Substitutions in a minibinder against a bacterial methyltransferase

The target was methylphosphotriester-DNA--protein-cysteine methyltransferase from Pseudomonadota, possibly a single domain of it.

Target sequence: MLFERPDDDTLYEALIARSADYEGQAYVCVKTTGIFCRLTCPARKPKRENTLFFDTIAACMHSGFRPCRRCKPLEQPGREPVVDALLAALDGEPEVRWSEDELVRRGHDPSTVRRAFKRALGMTFHDIVRYIKLGEAARQLADGVRVIDAQIDAGYESPSGFRAAFQRLIGKTPALA

Starting binder sequence: NELEEQAEEFLEFIREQKMSRSTITELFQYLIARVAHRHGPEEAKRRIAKLNELAEKVLALYERENGQ

Here is the predicted structure of the unmutated complex.
């Protein structure tokens, strides 16, 4: 028998049921919010037409979806202690510049970290940090949060015109960008 | 000249964030992936075409500024 990925209808049924049968093997990306979740996420379930399914965290992140803050799909408590510690630090210390030197300062060996993250998540720690920063940059561009010359608003086309046009290019801003 | 204005605003953001050329390329790839997965195929094609035009203009301006 060939091993086949369940079809999307089967995965959607599992999502509705909050089934743990596919934990670590399937994730739902929600087109309307731009987040990805575990199938067991306690949040309100999206309509079928607004869902996209991937079998890895890496595929979700590479497709432009960010991890849900409620079900925290990157977290795998107890599997890899260093992964637990660094994911918690990433969430709690958003301003830190994560270099190999920073990992060493915190008592972590960078190659051990890299291997642990690849085993647990299929991405290195620095890959995860990079994709989170790319998502933040995209959100800031869409929201027009840059403090660019408030004086330009007084004499030229407003930044709101740029912001609206840019948001149309990348789609609607997620509820929690 | 809407594209030119968009490219200059994007370039200003890039300068502010001190992005390298490779980071700029990754950002556009990220934006394209985001659009590709959030819209139907016809709308996605239109938006991706616009993003590609913007990317070409932004990178050309970036290289002129940093290659001259």
């Amino acid at each position: 028998m060939l091993f086949e990925r369940p079809d999307d209808d089967t995965l959607y049924e599992a999502l509705i049921a909050r089934s743990a049968d596919y934990e670590g093997q399937a994730y739902v990306c929600v087109k309307t919010t731009g987040i990805f979740c575990r199938l067991t996420c306690p949040a309100r379930k999206p309509k079928r037409e607004n869902t996209l399914f991937f079998d890895t965290i890496a595929a979700c992140m590479h497709s432009g979806f960010r991890p849900c803050r409620r079900c925290k799909p990157l977290e795998q408590p107890g599997r890899e202690p260093v992964v637990d510690a660094l994911l918690a630090a990433l969430d709690g210390e958003p301003e830190v510049r994560w270099s190999e030197d920073e990992l060493v300062r915190r008592g972590h060996d960078p190659s051990t970290v890299r291997r642990a993250f690849k085993r647990a998540l299929g991405m290195t720690f620095h890959d995860i940090v990079r994709y989170i920063k790319l998502g933040e940059a995209a959100r800031q561009l869409a929201d027009g949060v840059r403090v660019i010359d408030a004086q330009i608003d007084a004499g030229y086309e407003s930044p709101s015109g740029f912001r609206a046009a840019f948001q149309r290019l990348i789609g609607k801003t997620p509820a929690l960008a | 000249n809407e594209l030119e204005e968009q490219a200059e605003e994007f370039l200003e953001f890039i300068r502010e964030q001190k992005m390298s050329r490779s980071t700029i390329t990754e950002l556009f790839q990220y934006l394209i992936a985001r659009v590709a997965h959030r819209h139907g195929p016809e709308e996605a094609k239109r938006r991706i075409a616009k993003l590609n035009e913007l990317a070409e203009k932004v990178l050309a301006l970036y290289e002129r500024e940093n290659g001259q």

All structures and changes in binding were predicted by computation, and none was checked by measurement.

The first design, E5L+L31V, changed the binder's Glu5, which had no steady target contact, and Leu31 on helix 2, which lay against the target's Ala138 and Ile170. It was predicted to bind far more weakly than the starting reference. No reliable pose emerged, leaving the cause unclear.

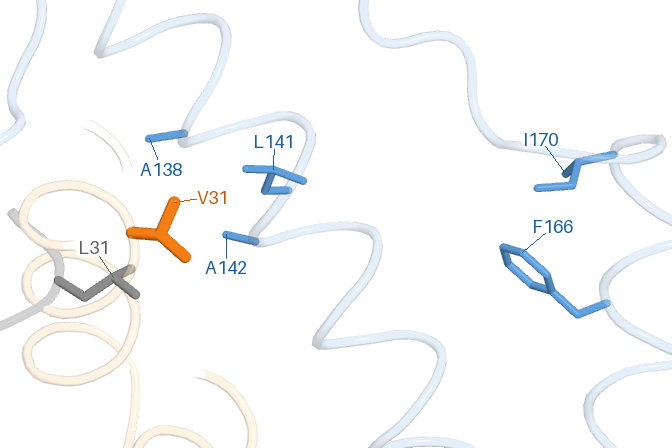
L31V near target Ala138 and Ile170, with the old side chain gray, the new one orange and target residues blue. Only one of the repeated predictions is pictured each time, with dashes for its possible hydrogen bonds; some don't hold up in repeat predictions, and the text doesn't count them.

R38V replaced a helix 2 arginine that grazed target Lys31, Gly34, Lys172 and Pro174. Predicted binding became far tighter, making this the reference. Val38 settled against Lys31 and the binder shifted. Its Arg34 gained hydrogen bonds to the backbone of target Ser63 and Gly64, and its His37 traded target Leu52 and Phe65 for Phe54. Removing a long, positive side chain near two lysines probably allowed a better fit.

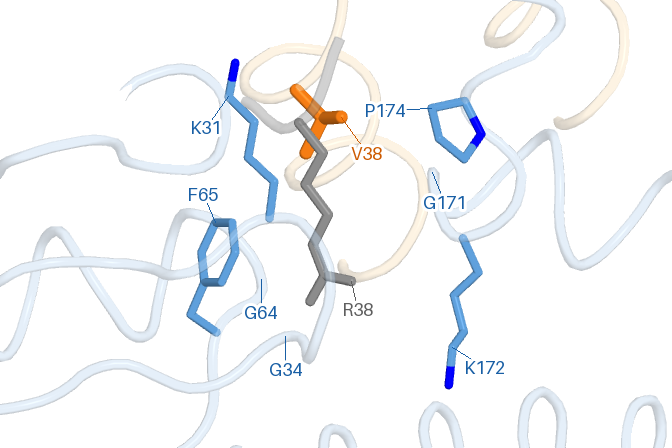
R38V with target Lys31, Gly34, Lys172 and Pro174.

On helix 3, R47Y+L51M altered two residues touching target Leu169, with Arg47 also hydrogen-bonded to the backbone of target Arg168. The design was predicted to bind much more weakly. It could not be placed reliably, and neither substitution could be singled out.

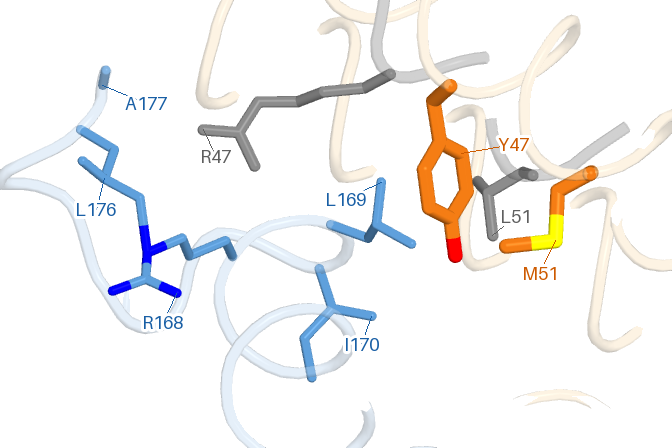
R47Y+L51M overlaid on the reference pose, near target Arg168 and Leu169.

Q6T shortened a helix 1 glutamine resting on target Phe162. Predicted binding was about the same, and the reference stayed. Thr6 only brushed target Phe162 and Ala165, while binder Glu2 gained a salt bridge to target Arg168, perhaps offsetting the looser packing.

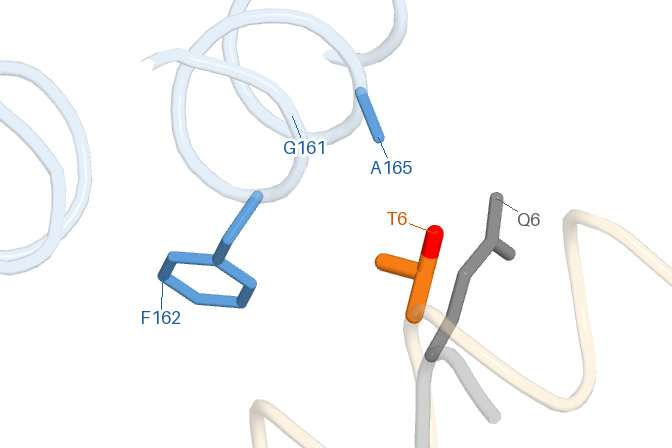
Q6T beside target Phe162 and Ala165.

Q6I+E26N changed that glutamine along with Glu26 on helix 2, which formed a salt bridge to target Arg130 and touched Leu134. Far weaker binding was predicted, with no dependable pose to explain it.

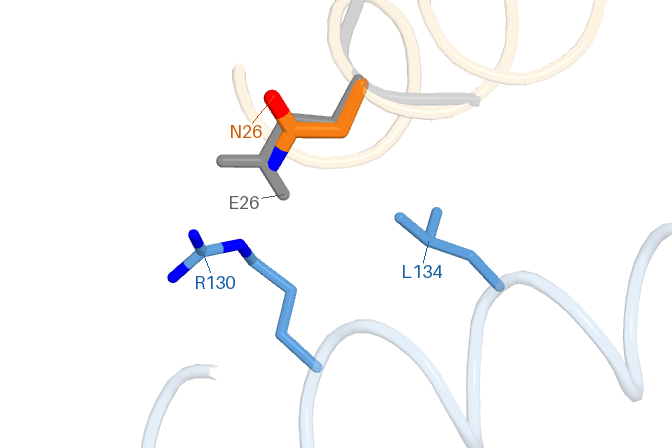
E26N overlaid on the reference pose, beside target Arg130 and Leu134.

Y30F removed the hydroxyl from a helix 2 tyrosine that hydrogen-bonded to the backbone of target Gly64 and nestled among Gly64, Tyr131, Leu134, Gly135 and Ala138. This design was predicted to bind far more weakly. Phe30 kept those neighbors, but the hydrogen bond vanished and the pose moved, suggesting that the hydroxyl anchored the ring.

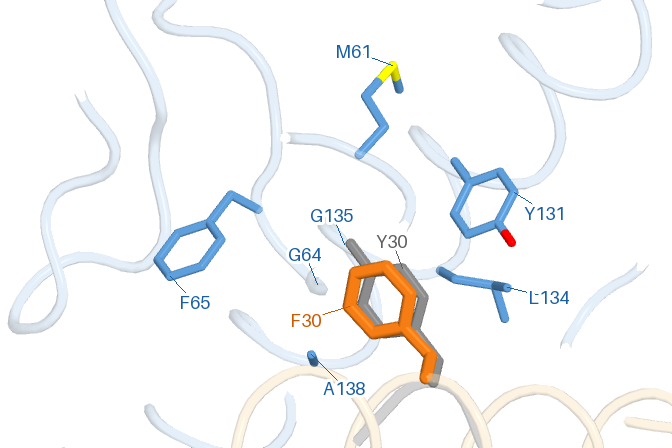
Y30F among target Gly64, Tyr131 and Leu134, with the old binder overlaid on the new pose.

Q6M+K50E replaced the glutamine on target Phe162 and a helix 3 lysine that just reached target Leu169. The pair was predicted to bind more tightly and became the reference. Met6 contacted target Phe162, Ala165 and Phe166, Glu50 leaned on Leu169, and binder Val38 picked up target Gly171. Flexible, nonpolar methionine plausibly suited that hydrophobic patch, although either substitution could have supplied the gain.

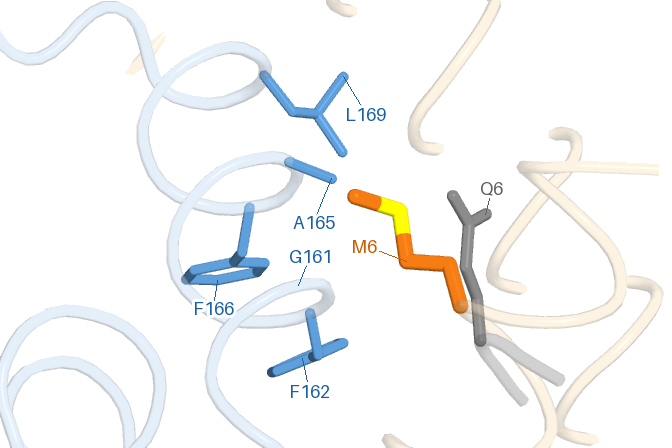
Q6M with target Phe162, Ala165 and Phe166.

In R34S+L51F, the old helix 2 arginine hydrogen-bonded to target Ser63 and Gly64 and sat near the like charge of Arg66, while the leucine touched target Leu169. Binding was predicted to be much weaker. Without a trustworthy pose, the contacts offered no explanation.

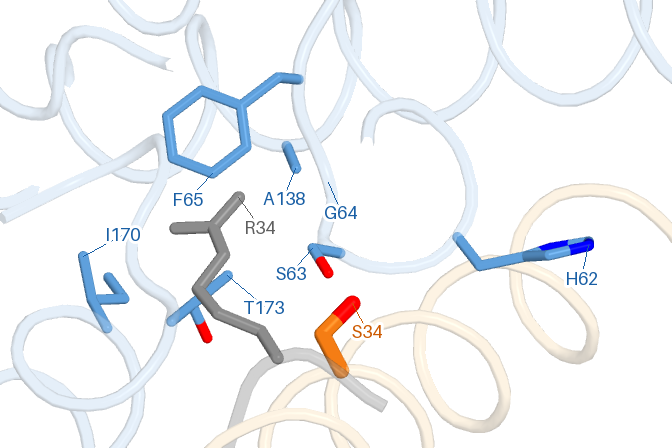
R34S near target Ser63, Gly64 and Phe65.

E26H exchanged the glutamate that lay against target Arg130 and Leu134 and paired with the arginine's charge. The prediction was for far weaker binding. His26 retained only Leu134, while binder Val38 lost target Gly171 and binder Arg47 lost its packing on target Leu169. Losing both packing and charge pairing at Arg130 may have loosened the wider interface.

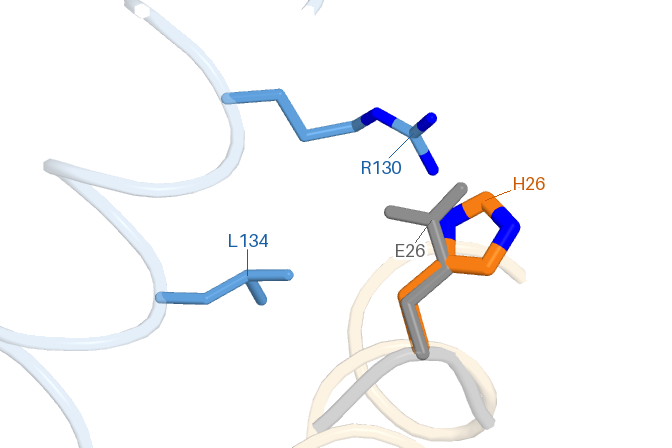
E26H beside target Arg130 and Leu134.

E2R+L51S reversed the charge of a helix 1 residue that skimmed target Ala165 and replaced the leucine against target Leu169. It was predicted to bind far more weakly and gave no reliable pose. A small, polar serine might have given up useful hydrophobic contact, but its effect was not isolated.

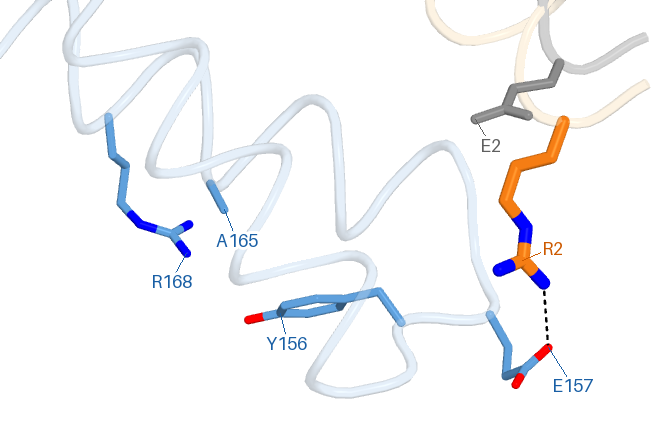
E2R near target Ala165 and Arg168.

E12L+R47K changed Glu12 on helix 1, in faint contact with target Arg146, and Arg47, which touched target Leu169 and hydrogen-bonded to the Arg168 backbone. Tighter binding was predicted, and both substitutions entered the reference. Leu12 had no steady target contact, and Lys47 kept only Leu169. Binder Glu26 also lost its salt bridge, and Val38 its contact with target Gly171, so the contacts did not explain the gain.

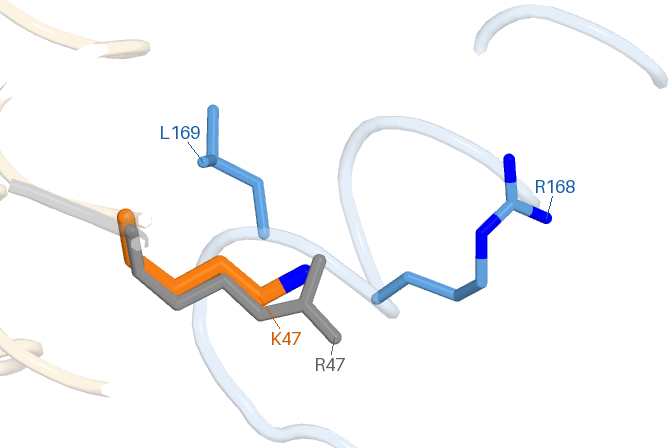
R47K beside target Arg168 and Leu169.

E26I+V38S replaced the glutamate still resting on target Arg130 and Leu134 and the valine against target Lys31. This design was predicted to bind much more weakly. No credible pose showed which substitution mattered.

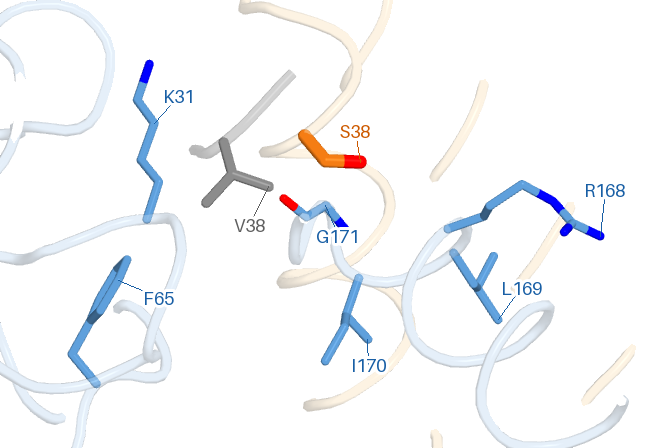
V38S overlaid on the reference pose, near target Lys31 and Gly171.

Y30W enlarged the ring that sat between target Gly64 and the helix bearing Tyr131 and Ala138. Predicted binding was weaker. Trp30 hydrogen-bonded to the backbone of target Met61 instead of Gly64, gained Phe65 and lost Ala138, while binder Phe10 left target Phe162. Keeping both a ring and a hydrogen bond may explain why this cost less than phenylalanine had.

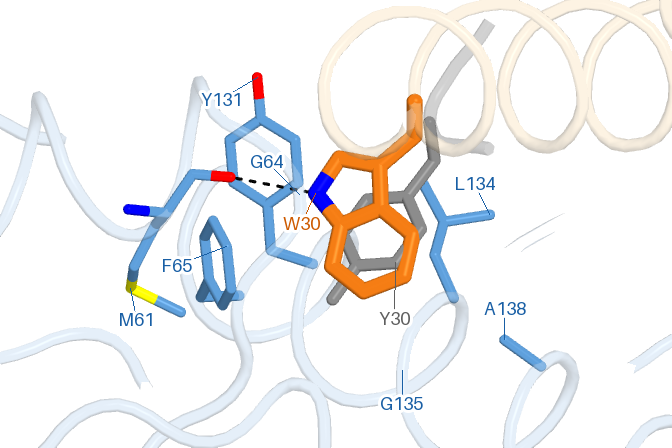
Y30W among target Met61, Gly64, Phe65 and Tyr131.

R34S+H39Q changed the arginine bonded to target Ser63 and Gly64 and a loop histidine hydrogen-bonded to the backbone of target Leu169. The pair was predicted to bind more weakly. In a shifted pose, Ser34 bonded to the backbone of target Ala175, and Gln39 merely grazed target Lys172. Helix 2 rearranged its packing, and binder Phe10 and Phe13 lost target Phe162 and Ala137, respectively. The original hydrogen bonds probably helped hold the binder in register.

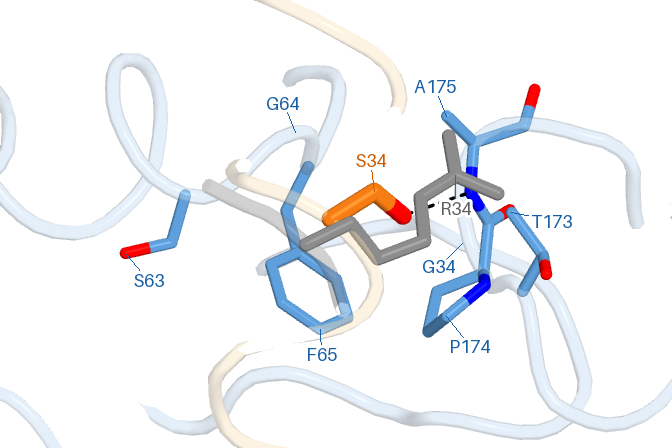
R34S with target Ser63, Gly64 and Ala175.

Y30S put a small side chain in place of the tyrosine reaching from target Gly64 to Ala138. Far weaker binding was predicted. Ser30 touched only Leu134. Binder Leu27 gained target Ala138, but binder Phe10 lost target Phe162 and binder Arg34 its bond to Gly64. A hydroxyl apparently needed the ring's reach and bulk to be useful here.

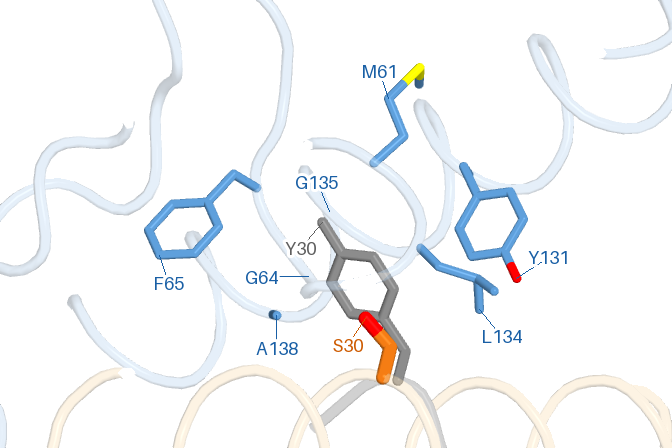
Y30S among target Gly64, Tyr131 and Leu134.

Q17F+Y30I replaced a helix 1 glutamine hydrogen-bonded to target Gln140 and the tyrosine bonded to target Gly64. The design was predicted to bind far more weakly and had no dependable pose. Isoleucine's lack of a ring and hydroxyl fitted the earlier pattern, though Q17F may also have contributed.

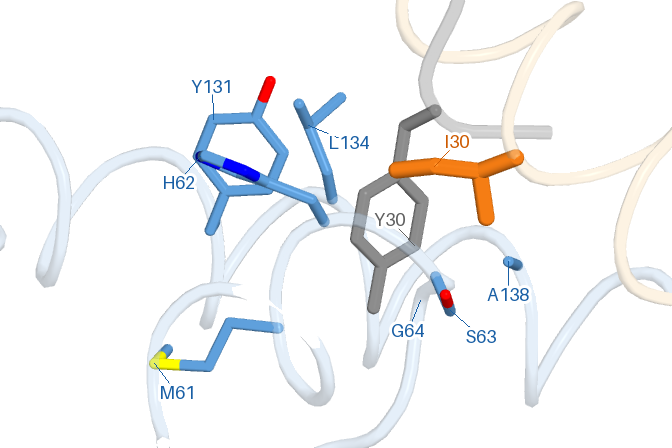
Y30I near target Gly64, Tyr131 and Leu134.

The best design overall carried Q6M+E12L+R38V+R47K+K50E and was predicted to bind far more tightly than the start, with a confidently modelled interface.

Final binder sequence: NELEEMAEEFLLFIREQKMSRSTITELFQYLIARVAHVHGPEEAKRKIAELNELAEKVLALYERENGQ

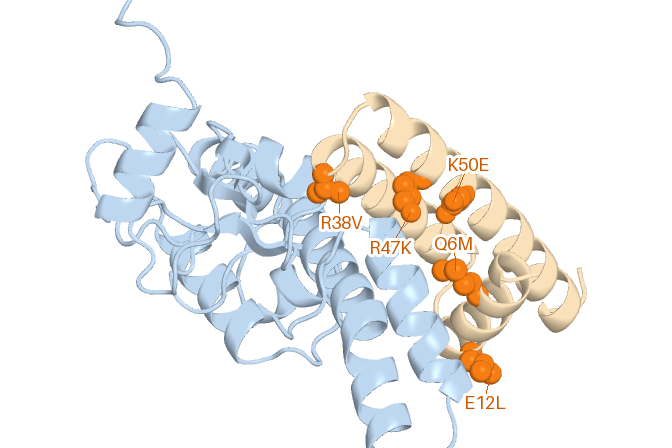
The final complex, with the target pale blue, the binder pale orange and side chains that differ from the start as orange spheres.

Against this target, the predictions favored tyrosine at binder position 30, with its ring against target Tyr131 and Leu134 and its hydroxyl reaching the Gly64 backbone. They preferred compact valine to arginine at position 38, beside target Lys31, and glutamate to histidine at 26, beside target Arg130, even though that salt bridge did not persist. On helix 1, the favored design covered target Leu141, Phe162 and Phe166 with nonpolar Met6, Phe10 and Phe13, though the methionine arrived in a pair and the phenylalanines were never varied.

Paired substitutions gave more tentative support for keeping the binder's hydrophobic Leu31 and Leu51, its hydrogen-bonding Gln17, Arg34 and His39, and its Lys47 and Glu50 against target Leu169. The clearest things to avoid, by these predictions, were removing the ring or hydroxyl at binder position 30, enlarging that ring, and placing histidine at 26 or arginine at 38.